Antibody Variants Against the Sulfurtransferase TusA

The antibody Fv studied here covers a mixed surface on TusA, a sulfurtransferase from Burkholderiales: strands bearing acidic and nonpolar side chains, the adjoining loops, and one side of a helix rich in charged residues. Every structure and outcome below is computed, and none rests on a binding measurement.

Target sequence: MEFQKEVDASGLNCPLPILRAKKALAEMQSGEVLHIIATDPGSARDFSAFAKQTGNELIESREEGKTFHFLMRRR

Starting Fv: VH: QVQLVQSGAEVKKPGASVKVSCKAFGYTFKEYLIHWVRQAPGQGLEWVGYILPNSGDTNYAQKFQGRVTMTRDTSISTAYMELSRLRSDDTAVYYCARRDGEESGWAIWGQGTMVTVSS VL: DIQMTQSPSSVSASVGDRVTIACRASESISDDLNWYQQRPGKAPQLLIYAADTLASGVPSRFSGSGSGTDFTLTINSLQPEDFATYYCQQSWKSTHTFGGGTKLEIK

A model of the two together, with the target as the first chain:
Amino acid sequence: MEFQKEVDASGLNCPLPILRAKKALAEMQSGEVLHIIATDPGSARDFSAFAKQTGNELIESREEGKTFHFLMRRR
Amino acid sequence: QVQLVQSGAEVKKPGASVKVSCKAFGYTFKEYLIHWVRQAPGQGLEWVGYILPNSGDTNYAQKFQGRVTMTRDTSISTAYMELSRLRSDDTAVYYCARRDGEESGWAIWGQGTMVTVSS
Amino acid sequence: DIQMTQSPSSVSASVGDRVTIACRASESISDDLNWYQQRPGKAPQLLIYAADTLASGVPSRFSGSGSGTDFTLTINSLQPEDFATYYCQQSWKSTHTFGGGTKLEIK
């Protein structure tokens, strides 16, 4: 899936991956897609909650090893 | 003391392949993307791609699609970049680099590997 | 891909001078702009990330500014070790394009 911005949050722990994603989404246009790379163990739960709280759509949540990939659509 | 140490200089003929290594020290290798950047003599910096060591996922600049392969061996904390079907304009210094902590730019660079392609 | 245009391509200046280098993105990259210094024969070194934040250990005579498409690196009092080539780089998209570089030479 195509995306317009990527946030490399690898090596960062809660809450930094969410804060970086929030900053990026605030500066993206509605309908644009953000890709997030994270390695914090709680990321899947955190990004699911973040999507619900903010209305940004969590299109994809994928884990390979200890690496998470999220695709989020800016509301 | 986080550092990236690269393999030595290479001289190749056109049409050959080269594989450059980048060994990581002082951090958890799997947790950070490794970027590859090249610089032709007297020219600017050119991003080649990245590898995510934990998953092996890669992202390549379109210019290098089909000719570059990035791999890693997590048991020895080493990333590799292989460039095939070499041309004289692939002559460059090849660097590996990564982020450091919360800095969004790349603070950690390897020393560079000179690859010379000549007939 | 986002094109990054640096100007000027080279600058001649003296120790103690103030120098300003510009970097322009072909589309908005917010503040996802990094600056690197490269001395001859050496790997690049990170100077500034997020447009205006100094990397660890970088002297305060370096400063960055800008957001969106137009960015500036300023060196307020040139030292002999500052004669190098400077590159901007966007990290907004996954394809991390660099500017063409600005070579800072002693006058």
């Amino acid at each position: 899936m195509e995306f317009q911005k990527e946030v490399d949050a690898s090596g960062l722990n809660c809450p930094l991956p969410i804060l970086r994603a929030k900053k990026a989404l605030a500066e993206m246009q509605s309908g644009e897609v953000l890709h997030i790379i994270a390695t914090d163990p709680g990321s899947a739960r955190d990004f699911s909650a973040f999507a619900k709280q903010t209305g940004n759509e969590l299109i994809e949540s994928r884990e390979e090893g200890k690496t998470f990939h999220f695709l989020m659509r800016r509301r | 003391q986080v550092q990236l140490v690269q393999s030595g200089a290479e001289v190749k003929k056109p049409g050959a392949s080269v594989k450059v290594s980048c060994k990581a020290f002082g951090y958890t290798f799997k947790e950070y993307l490794i970027h590859w950047v090249r610089q032709a003599p007297g020219q600017g910096l050119e991003w080649v791609g990245y590898i995510l060591p934990n998953s092996g996922d890669t992202n390549y600049a379109q210019k290098f699609q089909g000719r570059v392969t990035m791999t890693r061996d997590t048991s020895i904390s080493t990333a590799y970049m292989e460039l095939s079907r070499l041309r004289s304009d692939d002559t460059a210094v090849y660097y590996c680099a990564r982020r450091d902590g919360e800095e969004s730019g790349w603070a950690i660079w390897g020393q560079g590997t000179m690859v010379t392609v000549s007939s | 891909d986002i094109q990054m245009t640096q100007s000027p391509s080279s600058v001649s200046a003296s120790v103690g001078d103030r120098v300003t280098i510009a970097c322009r993105a072909s589309e908005s990259i917010s503040d996802d702009l990094n600056w690197y210094q490269q001395r001859p024969g050496k790997a690049p070194q990170l100077l500034i990330y997020a447009a205006d934040t100094l990397a660890s250990g970088v002297p305060s005579r370096f400063s960055g500014s800008g957001s969106g498409t137009d960015f500036t690196l300023t060196i307020n009092s040139l030292q002999p070790e500052d004669f190098a080539t400077y590159y901007c780089q966007q990290s907004w998209k996954s394809t991390h394009t660099f500017g063409g570089g600005t070579k800072l030479e002693i006058k």

HC and LC mark the binder's heavy and light chains, and target residues are identified as such. Numbering runs sequentially along each chain. Each variant is built from and compared with the template, meaning the best design up to that point.

1. Problem: What does HC E102D, a shorter acid in CDR-H3, do? Solution: Predicted binding is about the same, and the starting design remains the template. The glutamate rests against target L16 on the helix. Aspartate gives up that contact but forms a salt bridge with target R20, while the backbone hydrogen bond to that arginine persists. The new charge pair may offset the lost packing.

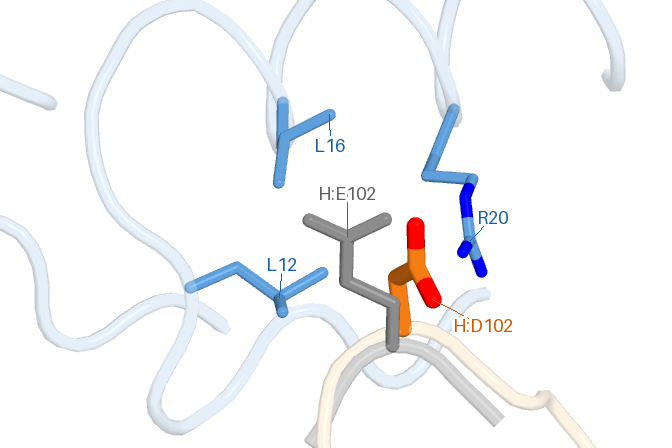
HC E102D is shown near target L12, L16 and R20, with the old side chain gray, the new one orange and target residues blue. Throughout, dashed lines are the polar contacts of just the one model drawn; the text counts only contacts that most of the models share.

2. Problem: How do HC Y32N in CDR-H1 and HC R99N in CDR-H3 fare together? Solution: The calculation strongly disfavors the pair. In the template, the tyrosine lies against target G11, while the arginine forms a salt bridge with target D8 and hydrogen bonds to the backbone of target D8 and S10. The variant cannot be placed reliably on the target. Asparagine may be too short for either role, but the two effects cannot be separated.

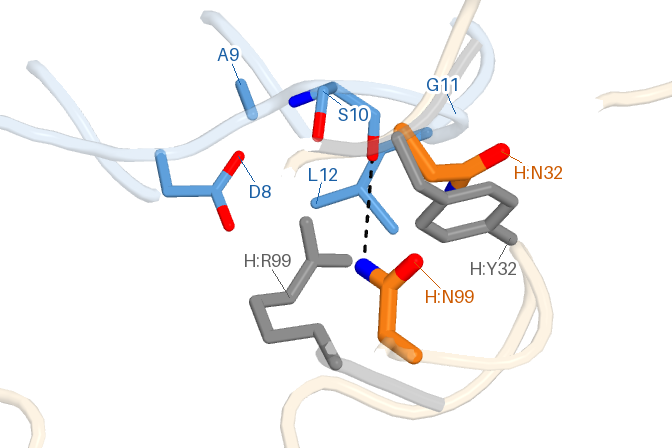
HC Y32N and HC R99N appear beside target D8 through L12.

3. Problem: What follows from reversing a CDR-H2 charge with HC D57R? Solution: This variant is a better predicted binder and becomes the template. Aspartate pairs with target R62 and hydrogen bonds to target H69, but sits near the acidic target E64. Arginine instead pairs with that glutamate and leans on the histidine, at the price of lying near target R62. Elsewhere, HC N54 gains a hydrogen bond to the target E64 backbone, HC E31 loses its backbone bond with target G11, and HC L52 leaves target I37. Pairing with target E64 seems the more useful arrangement.

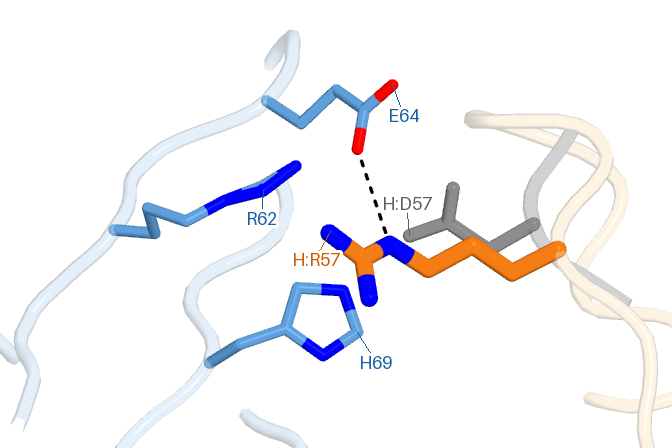
HC D57R is drawn with target R62, E64 and H69.

4. Problem: What happens when HC R99F puts an aromatic ring in CDR-H3? Solution: Binding is predicted to be far weaker, so the template stands. Arginine supplies a salt bridge to target D8 and hydrogen bonds to the backbone and side chain of target S10. Phenylalanine has neither the charge nor the donors, which may explain why no dependable binding geometry emerges.

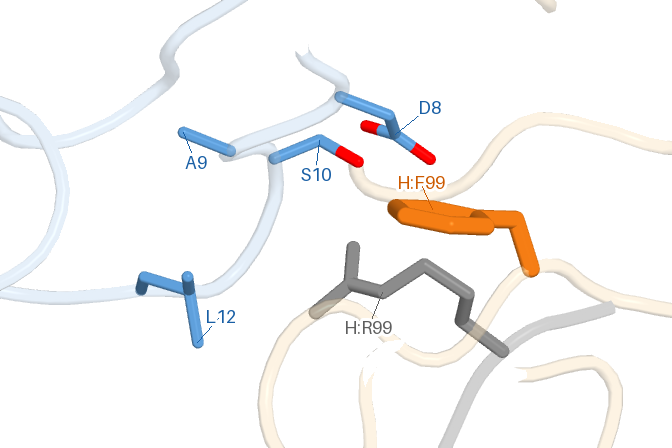
HC R99F, laid onto the template's pose, is shown with target D8, A9, S10 and L12.

5. Problem: How does HC N54S in CDR-H2 compare? Solution: The calculation has no real preference, and the template keeps asparagine. Both side chains hydrogen bond to target T67, while a bond to the target backbone shifts from E64 to G65. A small hydroxyl apparently does much the same job as the amide.

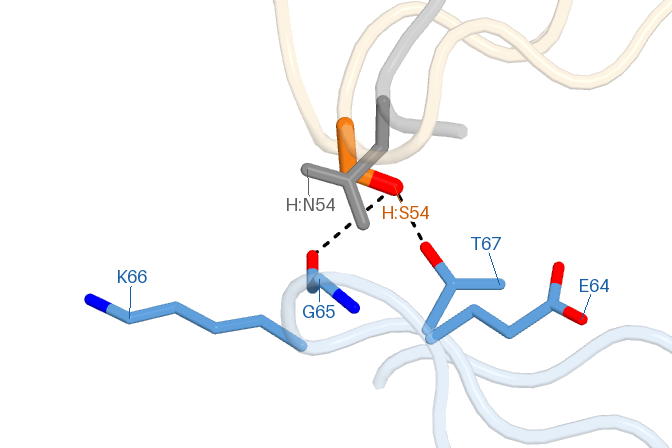
HC N54S appears alongside target E64 through T67.

6. Problem: What is the effect of enlarging a CDR-H2 ring with HC Y50W? Solution: The modelled interface deteriorates, and tyrosine stays. Its contact and hydrogen bond with target E6 give way to tryptophan's contact with target I37. HC N54 also loses its bond to the target E64 backbone, and HC R99 loses one to target S10 while nearing the positive target R20. The nonpolar contact seems not to repay the lost polar ones.

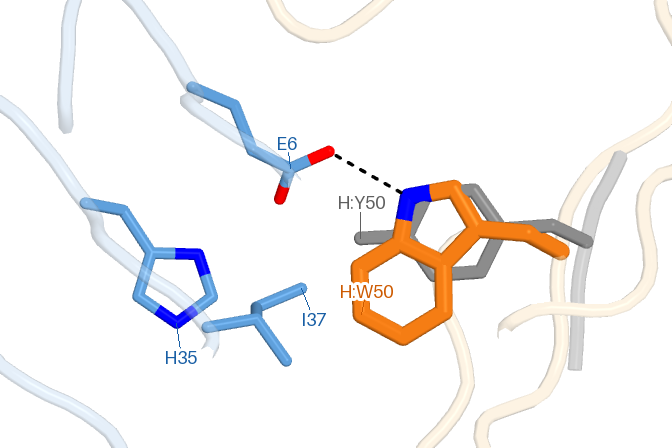
HC Y50W is shown with target E6, H35 and I37.

7. Problem: What results from combining HC L52Y in CDR-H2 with LC S30R in CDR-L1? Solution: The variant is a much poorer predicted binder and is set aside. In the template, the leucine touches target T67 and the serine hydrogen bonds to target E27. The variant's placement is too uncertain to assign contacts. Either larger side chain could crowd the interface, but neither is tested alone.

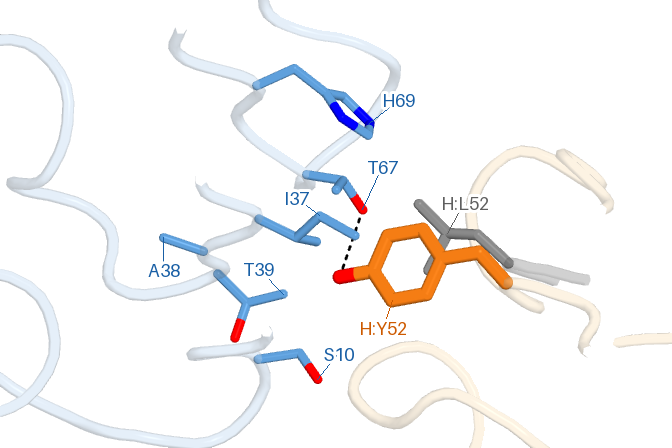
HC L52Y is drawn among target S10, I37, T39, T67 and H69.

8. Problem: How does CDR-H2 respond to HC L52V together with HC N54S? Solution: The pair is predicted to bind much more tightly, and both substitutions enter the template. Valine keeps leucine's contact with target T67, and serine keeps asparagine's hydrogen bonds to target T67 and the target E64 backbone. HC E31 regains its backbone bond with target G11, while HC R99 comes near target R20. Since serine alone changes little in variant 5, valine appears to make the difference, at least alongside serine. Smaller side chains may let the loops settle better, though the contacts hardly explain so large a gain.

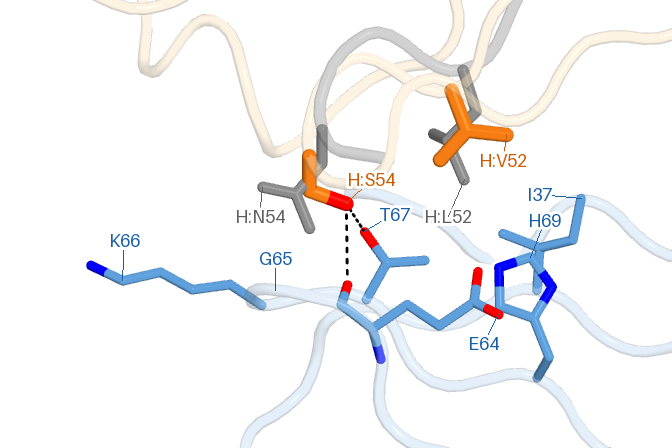
HC L52V and HC N54S appear with target I37, E64 through T67, and H69.

9. Problem: What does the smaller ring of LC W92Y do in CDR-L3? Solution: Predicted binding holds level, and the template is unchanged. Tyrosine preserves the contact with target K5 and the backbone-to-backbone hydrogen bond with target E6. It loses tryptophan's contacts with target E27 and M28, and LC S30 no longer nestles against target E27, suggesting that this packing contributes little.

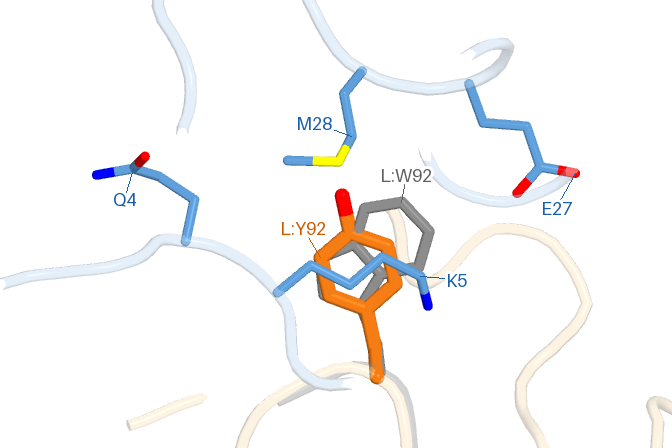
LC W92Y is shown beside target Q4, K5, E27 and M28.

10. Problem: How do HC R99L in CDR-H3 and LC S94T in CDR-L3 perform together? Solution: They make a far poorer predicted binder, and neither is kept. Leucine cannot reproduce arginine's polar bonds to target D8 and S10, and threonine adds a methyl group where serine meets target F3 and E6. The complex has no trustworthy geometry. Variant 4 makes the loss of arginine the likelier cause, without clearing threonine.

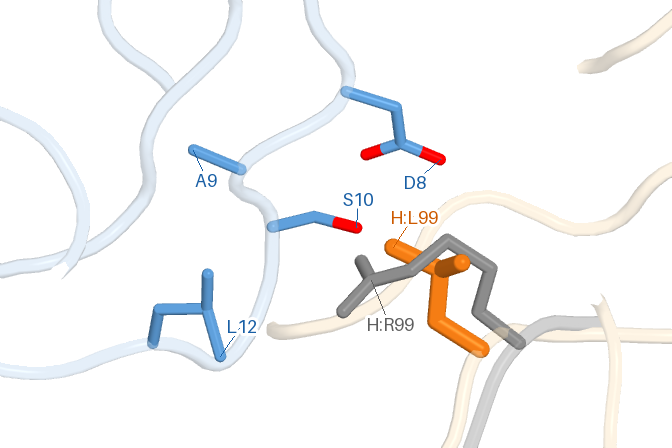
HC R99L is drawn near target D8, A9, S10 and L12.

11. Problem: What comes of HC L33M, a nonpolar exchange in CDR-H1? Solution: It is heavily disfavored by the calculation, so leucine remains. Both residues lie against target D8 and I37, and the contacts therefore do not explain the result. Leucine's branched shape may fit better than the longer, more flexible methionine.

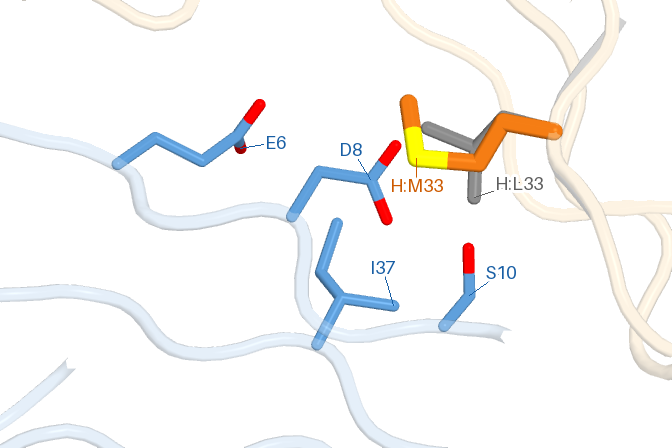
HC L33M appears with target E6, D8, S10 and I37.

12. Problem: What happens with HC S54R in CDR-H2 plus HC E102Q in CDR-H3? Solution: The modelled interface deteriorates sharply, and the template stands. Arginine lies along target G65, K66 and T67 but lacks serine's hydrogen bonds, whereas glutamine retains glutamate's contacts with target L16 and R20. HC E31 gains a hydrogen bond to target T39, and HC R99 loses one to target S10. The missing serine bonds are a plausible cause, although removing the charge at HC 102 may also matter.

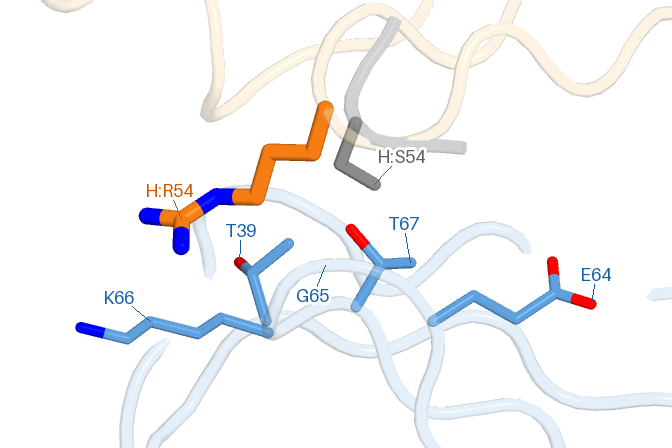
HC S54R is shown with target T39 and E64 through T67.

13. Problem: How does adding an acid to CDR-L1 with LC S30D turn out? Solution: The variant is predicted to bind more weakly and is dropped. Aspartate gains a salt bridge with target K23 but replaces serine's hydrogen bond to target E27 with a close approach of like charges. That cost seems to dominate, even though LC D31 is no longer near the same glutamate.

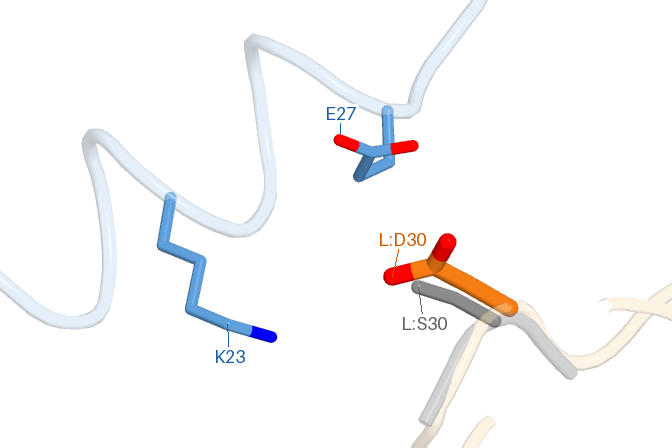
LC S30D is drawn beside target K23 and E27.

14. Problem: What does the branched side chain of HC R99I do in CDR-H3? Solution: Predicted binding is much weaker, and arginine is retained. Isoleucine offers no charge for target D8 and no side-chain donors for target S10, and the variant's position on the target is unresolved. Nonpolar bulk again seems unsuited to this polar site.

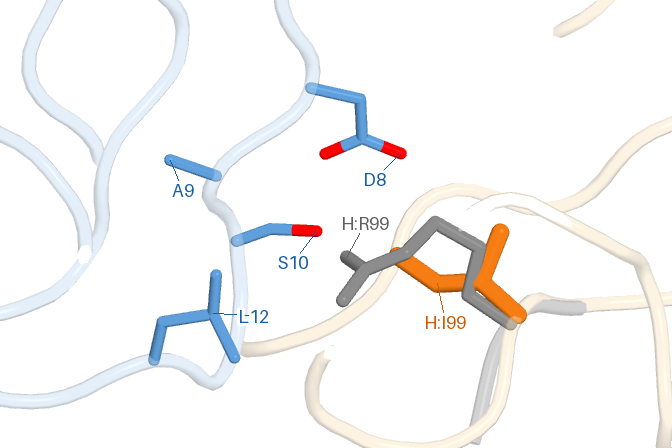
HC R99I, superposed on the template's pose, appears with target D8, A9, S10 and L12.

15. Problem: What is the outcome of HC R57D in CDR-H2 combined with HC R99G in CDR-H3? Solution: The calculation strongly disfavors this variant, leaving the template as it is. The substitutions remove the arginines that pair with target E64 and D8, respectively, and no credible arrangement of the complex results. Earlier variants suggest that both losses hurt, but their shares are unknown.

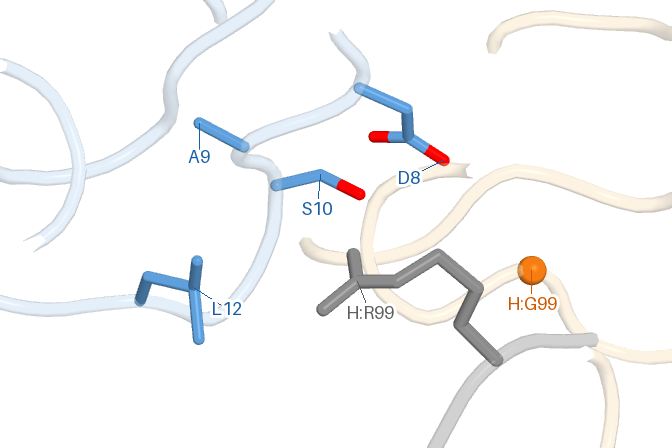
HC R99G, laid onto the template's pose, is shown near target D8, A9, S10 and L12.

16. Problem: How does HC Y50N, a ring-to-amide change in CDR-H2, fare? Solution: The result is a far poorer predicted binder, so tyrosine stays. Tyrosine touches and hydrogen bonds to target E6, whereas asparagine makes no consistent target contact. HC S54 gains contact with target G65, but HC R99 loses a hydrogen bond to target S10. Polarity is apparently of little use here without sufficient reach.

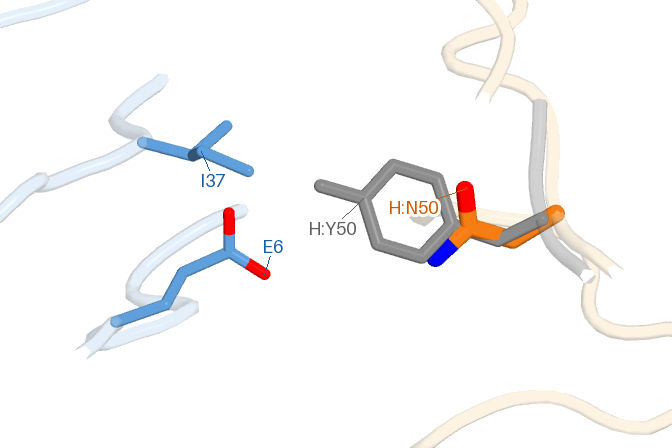
HC Y50N is drawn with target E6 and I37.

17. Problem: What does HC K30T in CDR-H1 change? Solution: The modelled interface improves, and threonine joins the template. Lysine only grazes target T39 and T67, and threonine just brushes those residues and target K66. HC S54 now rests against target K66 as well. Removing a positive charge near that lysine may help, but such faint contacts leave the reason uncertain.

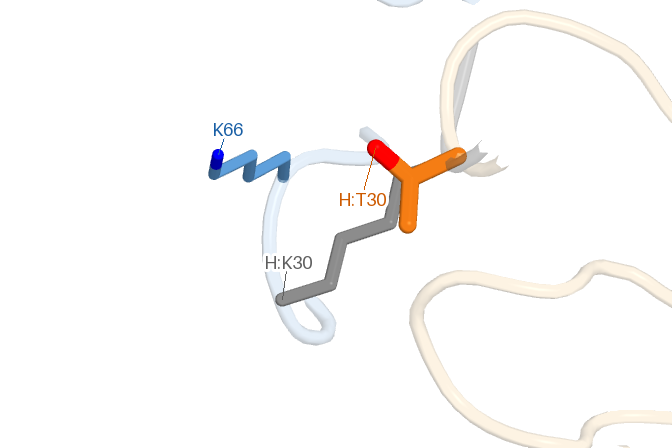
HC K30T appears next to target K66.

18. Problem: What follows when HC Y32F removes a hydroxyl from CDR-H1? Solution: Predicted binding is essentially unchanged, and the template keeps tyrosine. Phenylalanine still lies against target G11 and also touches target S10, suggesting that the ring is sufficient for this loop contact.

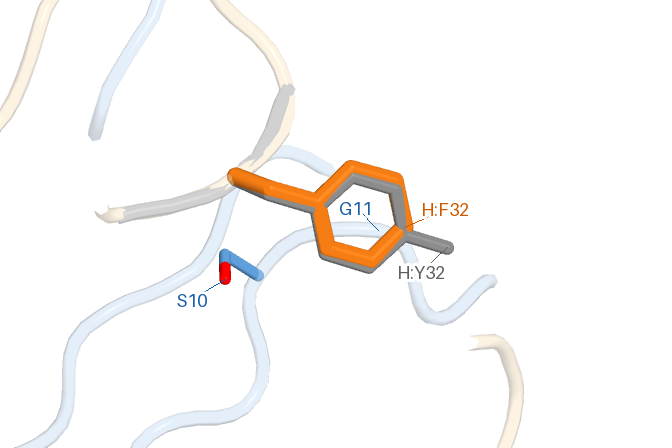
HC Y32F is shown beside target S10 and G11.

The best design overall carries HC K30T, L52V, N54S and D57R, with the light chain unchanged. It is a far better predicted binder than the start, and its interface is modelled with confidence.

Final Fv: VH: QVQLVQSGAEVKKPGASVKVSCKAFGYTFTEYLIHWVRQAPGQGLEWVGYIVPSSGRTNYAQKFQGRVTMTRDTSISTAYMELSRLRSDDTAVYYCARRDGEESGWAIWGQGTMVTVSS VL: DIQMTQSPSSVSASVGDRVTIACRASESISDDLNWYQQRPGKAPQLLIYAADTLASGVPSRFSGSGSGTDFTLTINSLQPEDFATYYCQQSWKSTHTFGGGTKLEIK

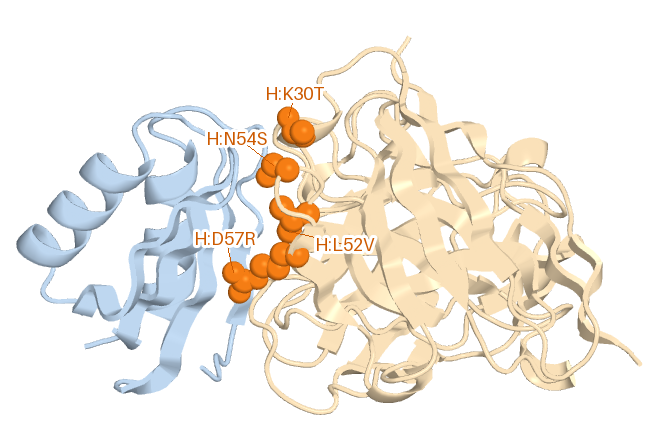
The whole final complex is shown with the target pale blue, the binder pale orange and the side chains that differ from the start as orange spheres.

Against this surface, the predictions favor arginine at HC 99 to engage target D8 and S10, tyrosine at HC 50 to reach and hydrogen bond to target E6, and leucine at HC 33 against target D8 and I37. Around target E64 through H69, they favor a compact valine at HC 52, a small hydrogen-bonding serine at HC 54 and an arginine at HC 57 to pair with the glutamate. Threonine is preferred to lysine at the peripheral HC 30, and a neutral serine at LC 30 suits target E27. There is latitude for phenylalanine at HC 32, aspartate at HC 102 and tyrosine at LC 92.

The predictions argue against replacing HC R99 with an uncharged residue, tryptophan or asparagine at HC 50, methionine at HC 33, and aspartate at HC 57 or LC 30, where it faces a target glutamate. Bulky residues at HC 52, HC 54 and LC 30 are also suspect, though that evidence comes only from paired substitutions.